# Nanobody substitutions against a MerR-family regulator

The target was a MerR-family transcriptional regulator from Sutterella parvirubra, possibly a single domain of the full protein.

Target sequence: MKPNDRTDAMRIRELADRTGHTPETIRYYEKVGLLNPAVRELGNNYRQYGAEHVARLAFIRRCRSLDMALDEIRTLLTALAEDGEGCCADPAHAAHAPHAPHQAAEAAHALVAKHLAEVDRRIEDLLALKGDLEAVAHRCGGDHEGHPCGILEELRSPK

Starting nanobody (the binder): EVQLVESGGGLVQPGGSLRLSCAASGRRFLIYDIGWFRQAPGKGRELVASIDRNSDIIYYPDSVEGRFTISRDNAKRMVYLQMNSLRAEDTAVYYCAAFGPVSDPFAAAYWGQGTQVTVSS

Here is the predicted structure of the unmutated complex.
């Protein structure tokens, strides 16, 4: 379908339905600057959204699915805007400002690397917790034949 | 994992002020965005303030903007909600919540147990 079908101008409830967000989430992103503001319709006060808003929300969702924080997403969106690519890879716009397209790619690599390091740190924490639990579990050996439970003793003692 | 404990609720007269506190445990608190939600009887939960991990991205809905202020002290693992010019319609249970990176900002991963705020003469 050409750009003039009903997806070219829509109100917030249609945008929400199409993107799997709530109207509250869309307004949140708009207010914090992750989504470009809607344009108001002449003759009424309805917010109008277009295909660029659908694409931006899909981009944000994908970034969130990769565990990116909102400030990291804002950094990446800023880098994309400075490259002149905006929220879509329009070949005409890319040809217009080609000498800085890698700034967003460099920002993305840096953010993914940072996120991977954070994930690794979380894994280390969980492995340490697992080791602590294994040590506590081994205090008893499972059978209490008249002896105090080593797990309870460990949990009661200050460490 | 994050544990959240709210405090500071109570009874206040219209036009009054309250400051809610949210104490968080665990070093992983530092990577989460934090929000305050409220729920009046018979109504759904409503986000009334949020703040990202760096205090750079702060949100208020129109219903409380200019009256409520969220702030965050990462060294003390505390988040605060200053509520001024309180109205009867602000009466609700207020919850502190932590947003995981993969969740929608209104789909918090961890919730506190809530603190009651009652605005009544």

The site comprised helical target residues, including the aromatic Y28 and Y29 and the charged K31, R64, D71 and R74, together with loop residues such as D67 and A69. Numbering is sequential along each chain and follows no antibody scheme. No structure or affinity was measured; all structures and binding outcomes below are predictions. Each mutant was made from, and compared with, the best design so far, called the working design.

## 1. D52W, P101R, A107E

Predicted affinity rose sharply with D52W in CDR2 and P101R and A107E in CDR3, and this mutant became the working design. Binder D52 had placed a negative charge near target D71. W52 instead hydrogen-bonded to target Y28 and lay against V32, L34, L70, D71 and R74, a partly hydrophobic surface suited to a large ring.

R101 kept the proline's backbone hydrogen bond to target R64, reached A69, and added a salt bridge and a hydrogen bond to D67. E107 made no lasting contact. The substitutions at 52 and 101 were plausible contributors, but neither was isolated.

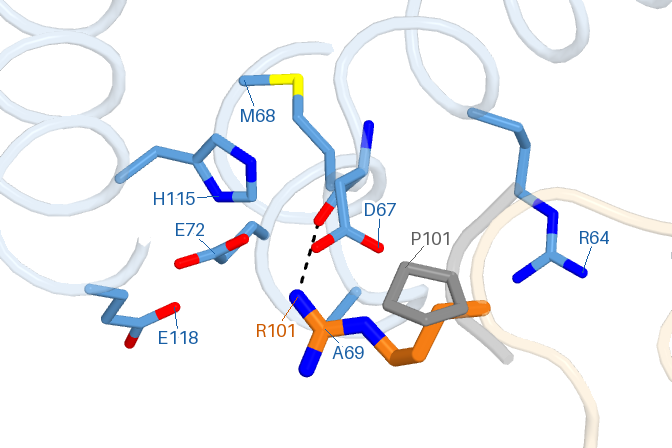
Binder P101R, with the old side chain in gray, the new one in orange, and target residues, including R64, D67 and A69, in blue. Dashes in these pictures mark polar contacts in a single prediction; the text counts only contacts that most of the models share.

## 2. R101K

R101K underperformed in silico and was dropped. Lysine kept the positive charge but only grazed target R64 and D67, losing the arginine's salt bridge, hydrogen bonds and packing. Binder S103 also lost its backbone bond to target R64. Charge alone therefore seemed insufficient; arginine's broad, flat guanidinium group may fit this loop better.

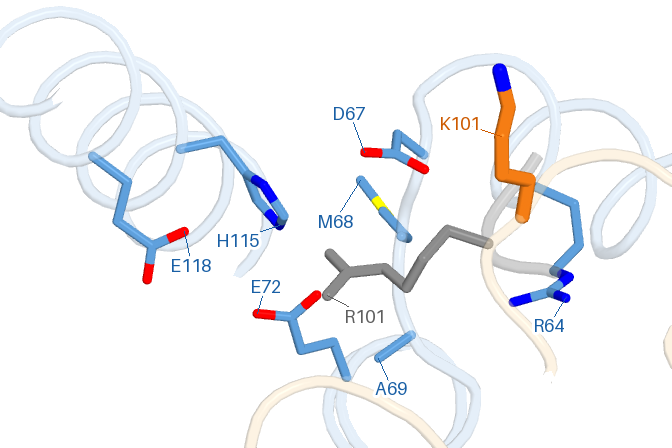
Binder R101K beside target R64, D67 and A69.

## 3. I57T

I57T in CDR2 improved predicted binding and was carried forward. Isoleucine had rested against target V32. Threonine preserved that contact while also touching and hydrogen-bonding to target R74. Its methyl and hydroxyl groups probably suited this boundary between nonpolar and charged surface. The gain came despite the loss of binder R27's salt bridge to target D125.

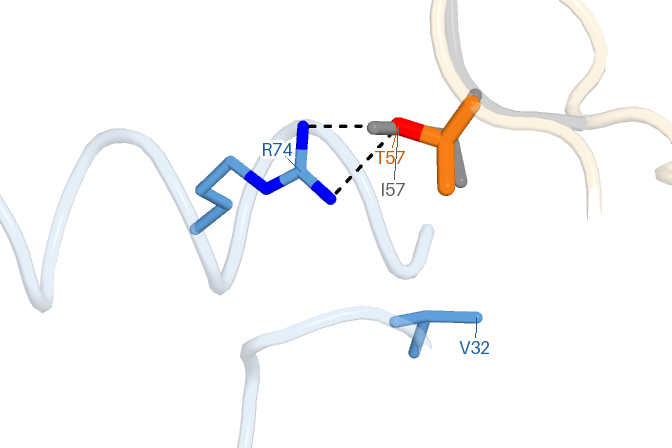
Binder I57T with target V32 and R74.

## 4. D56A, V102G, S103I

Combining D56A in CDR2 with V102G and S103I in CDR3 strongly reduced predicted binding, so the working design stood. Binder D56 and V102 had made only glancing contacts, and A56 made no stable one. I103 lost the serine's backbone hydrogen bond to target R64, while G102 bonded to the backbone of target L70. The pose shifted, and binder S50 lost its hydrogen bond to target Y28. This rearrangement may have mattered more than any individual side chain.

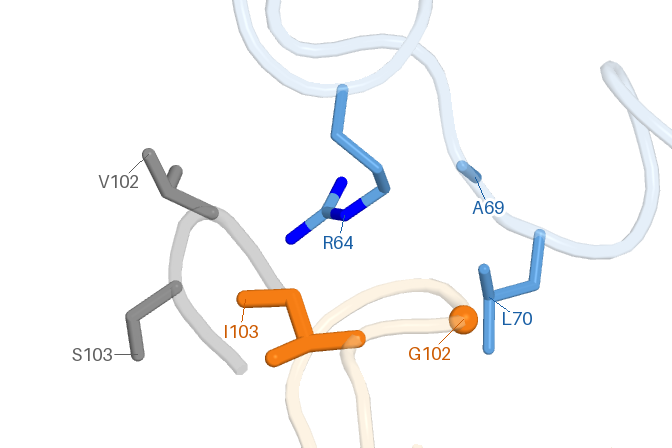
Binder V102G and S103I near target R64, A69 and L70, with the old binder laid onto the new pose.

## 5. V102G, S103I, D104N

With V102G, S103I and D104N, predicted affinity fell steeply, and the mutant was discarded. N104 retained the aspartate's hydrogen bond to target T25 but packed less against it. Again G102 paired with the target L70 backbone, and position 103 lost its bond to target R64. Binder R101 also approached the like-charged target K114. The two recent mutants thus shared a CDR3 arrangement that appeared unfavorable.

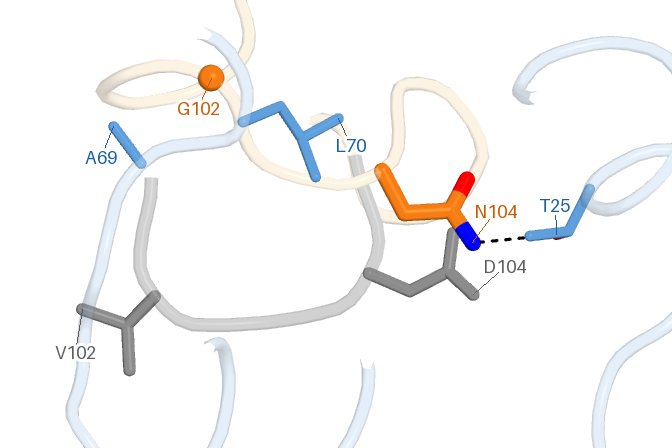
Binder D104N and V102G near target T25, A69 and L70, with the old binder laid onto the new pose.

## 6. F99L, V102G, S103I

The CDR3 combination F99L, V102G and S103I outperformed the working design in silico and replaced it. L99 gave up the phenylalanine's contact with target Y28. This time G102 made a backbone hydrogen bond to target R64, and I103 settled against target H21 and R61, whose ring and long aliphatic stem can accommodate a nonpolar neighbor.

The same pair of substitutions had appeared in mutants 4 and 5, so its effect depended on context. The smaller residue at 99 may have let the loop sit differently, although F99L was not tested alone.

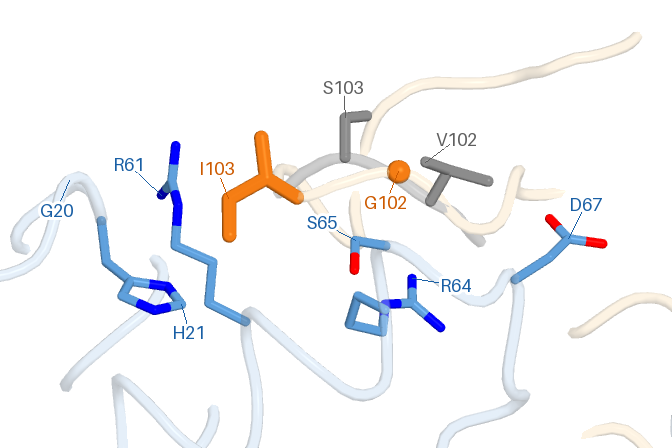
Binder S103I and V102G with target H21, R61 and R64.

## 7. R101S, P105E, F106W

R101S, P105E and F106W together were expected to hurt binding and were not kept. The short S101 lost the arginine's hydrogen bonds to target R64 and D67 and its salt bridge, which in this working design was to target E118. E105 gained a hydrogen bond to target Y29 and a salt bridge to R64, but lost the proline's packing on T25 and Y28. W106 abandoned the phenylalanine's contacts with target E24 and Y28. The new polar bonds apparently did not offset these losses.

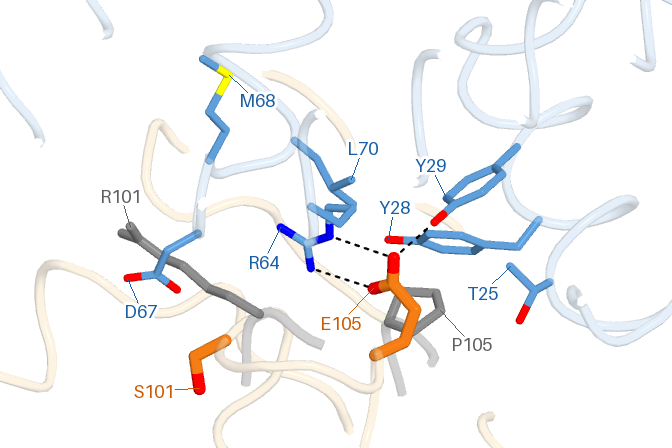
Binder R101S and P105E with target T25, Y28, Y29, R64 and D67.

## 8. R27K, N54D, F106Y

Predicted binding was essentially unchanged by R27K in CDR1, N54D and F106Y, and the working design was retained. K27 lost the salt bridge to target D125, and D54 set a negative charge beside target D71. Y106 left target Y28 but hydrogen-bonded to T22, E24 and T25. Gains and losses may have cancelled.

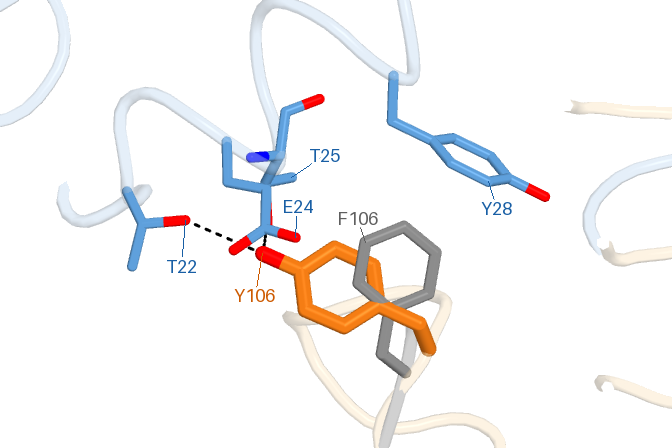
Binder F106Y with target T22, E24, T25 and Y28.

## 9. R28E, W52Y, F106Y

The R28E, W52Y and F106Y mutant underperformed badly in silico and was set aside. Binder E28 gained a salt bridge to target R122, and Y106 here touched only target E24. Y52 still contacted target L70 and D71, but lost the tryptophan's hydrogen bond to Y28 and its packing on V32, L34 and R74. Because F106Y had been tolerated in mutant 8, the smaller ring at 52 was the likeliest cause, though not an isolated one.

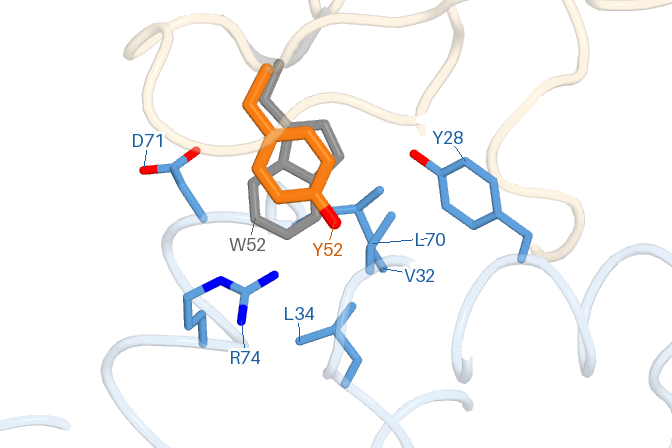
Binder W52Y with target Y28, V32, L34, L70, D71 and R74.

## 10. L30S

L30S in CDR1 left predicted affinity about level and was not adopted. Neither leucine nor serine made sustained contact with the target, consistent with a position outside the interface.

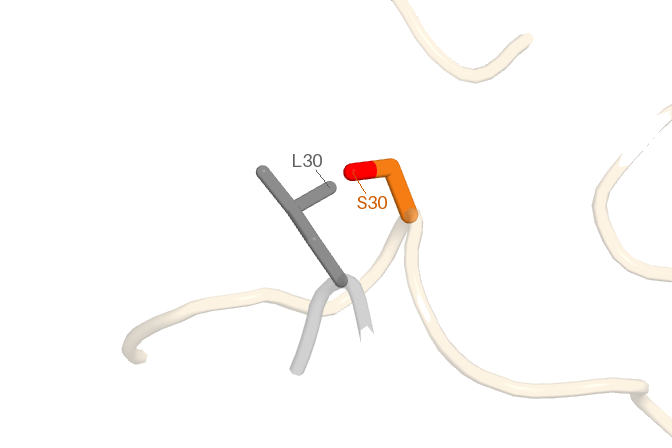
Binder L30S, with no target residue close enough to be drawn.

## 11. D104N

D104N alone was expected neither to help nor to hurt appreciably, and D104 stayed. Both side chains merely brushed target T25, so the charge seemed dispensable here. This suggested that D104N had not driven the decline in mutant 5, although the background differed.

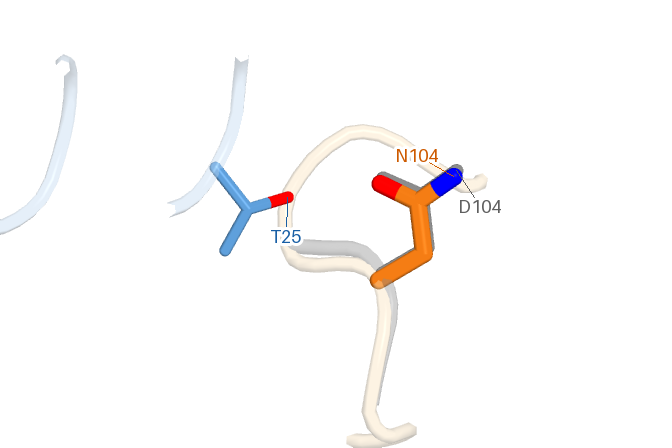
Binder D104N beside target T25.

## 12. S50Y, R101N, P105D

Predicted affinity fell with S50Y, R101N and P105D, leaving the working design in place. Y50 packed against target Y28, which the serine had scarcely reached. N101 preserved the hydrogen bonds to target R64 and D67 but not the salt bridge to E118. D105 bonded to target Y29 and R64 while losing contact with T25, and binder D56 lost its salt bridge to target R74. As in mutant 7, replacing R101 and making position 105 acidic came together, so their costs could not be separated.

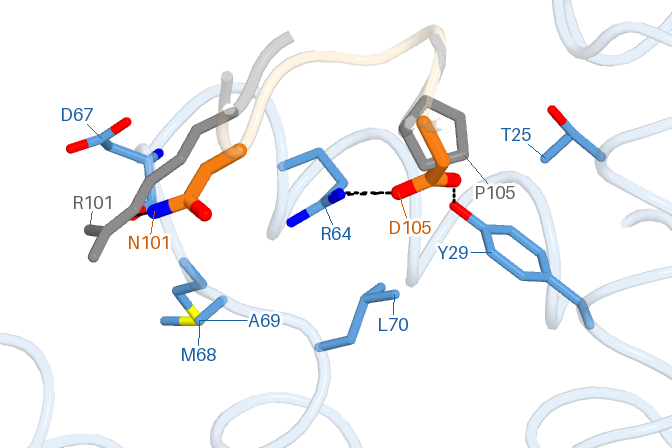
Binder R101N and P105D with target T25, Y29, R64, D67 and A69.

## 13. R28T, I34M, D56R

R28T, I34M and D56R performed about as well as the working design in silico and were not carried forward. Binder T28 only skimmed target D125, and position 34 stayed clear of the target. R56 lost the aspartate's salt bridge to target R74, suggesting that this pairing contributed little.

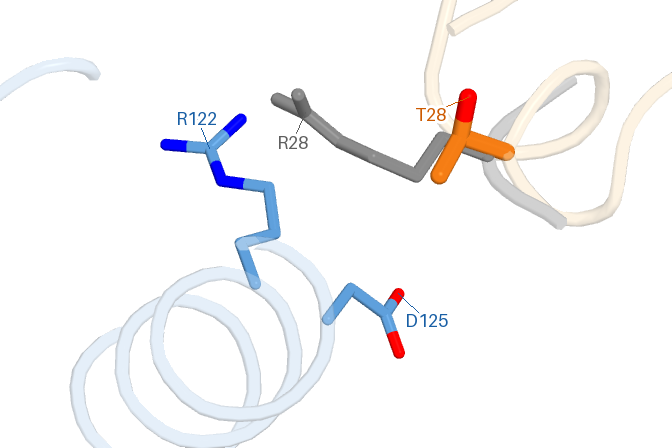
Binder R28T near target R122 and D125.

## 14. I31M, D56E, G102V

I31M, D56E and G102V made little difference to predicted binding, and the working design remained. Binder M31 gained contact with target E118, while E56 lost the salt bridge to target R74. V102 kept the hydrogen bond to target R64. That bond used the backbone, which probably explained why glycine was not essential.

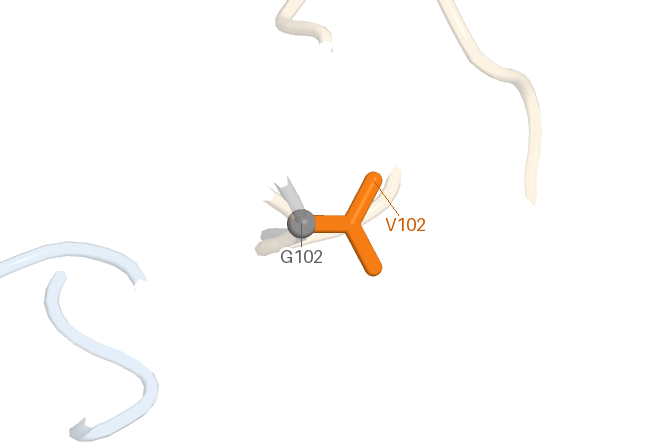
Binder G102V, with no target residue close enough to be drawn.

## 15. Y59H, G102K, F106Y

Predicted binding was greatly reduced by Y59H, G102K and F106Y, and the mutant was not kept. Previously, binder Y59 had packed against target Y28 and K31, G102 had bonded to R64, and F106 had contacted E24 and Y28. The mutant could not be placed reliably on the target, so its contacts offered no explanation.

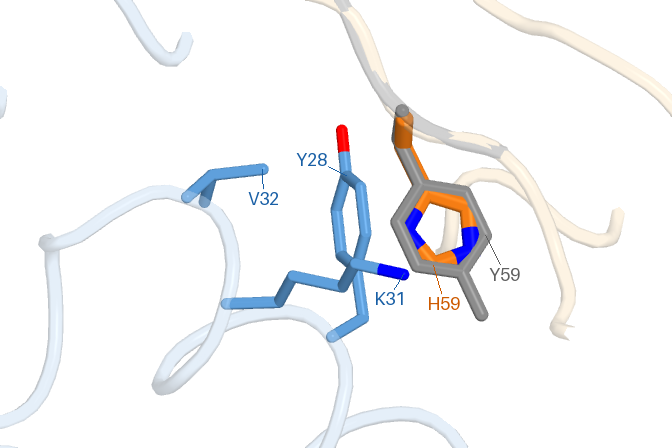
Binder Y59H near target Y28, K31 and V32, with the mutant laid onto the earlier design's pose.

## Final design and preferences of the target

Mutant 6 was the best overall, carrying D52W, I57T, F99L, P101R, V102G, S103I and A107E. It far outperformed the starting nanobody in silico, and its interface was modelled with confidence.

Final sequence: EVQLVESGGGLVQPGGSLRLSCAASGRRFLIYDIGWFRQAPGKGRELVASIWRNSDTIYYPDSVEGRFTISRDNAKRMVYLQMNSLRAEDTAVYYCAALGRGIDPFEAAYWGQGTQVTVSS

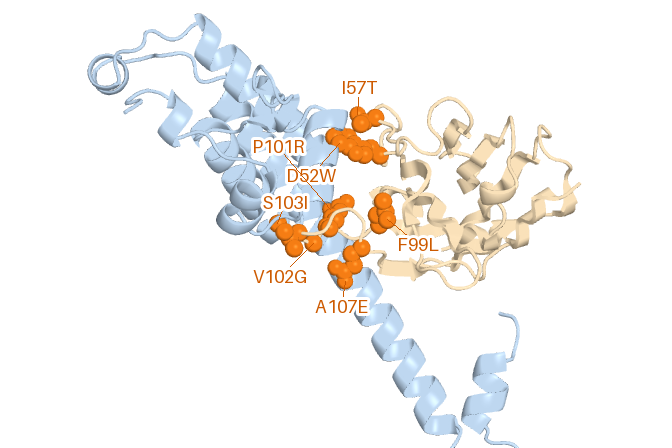
The final complex, with the target in pale blue, the binder in pale orange, and side chains that differ from the start as orange spheres.

The predictions favored an interface carried by CDR2 and CDR3. In CDR2, they favored tryptophan at 52 to cover target Y28, V32, L34 and L70, and a small hydroxyl-bearing residue at 57 to span target V32 and R74. In CDR3, they favored arginine at 101 near target D67 and E118, with the backbone of binder residues 100–102 bonded to target R64. Nonpolar I103, against target H21 and R61, was favored only in combination with L99.

Binder Y59, P105 and F106 surrounded target Y28, while salt bridges joined binder R53 to target D71 and E72, and framework D62 and E65 to target K31; none was tested individually. Binder positions 30, 56 and 104 appeared tolerant. The predictions argued most directly against lysine at 101 and, from combined substitutions, against a smaller ring at 52, acidic residues at 105, and changes that drew CDR3 away from target R64.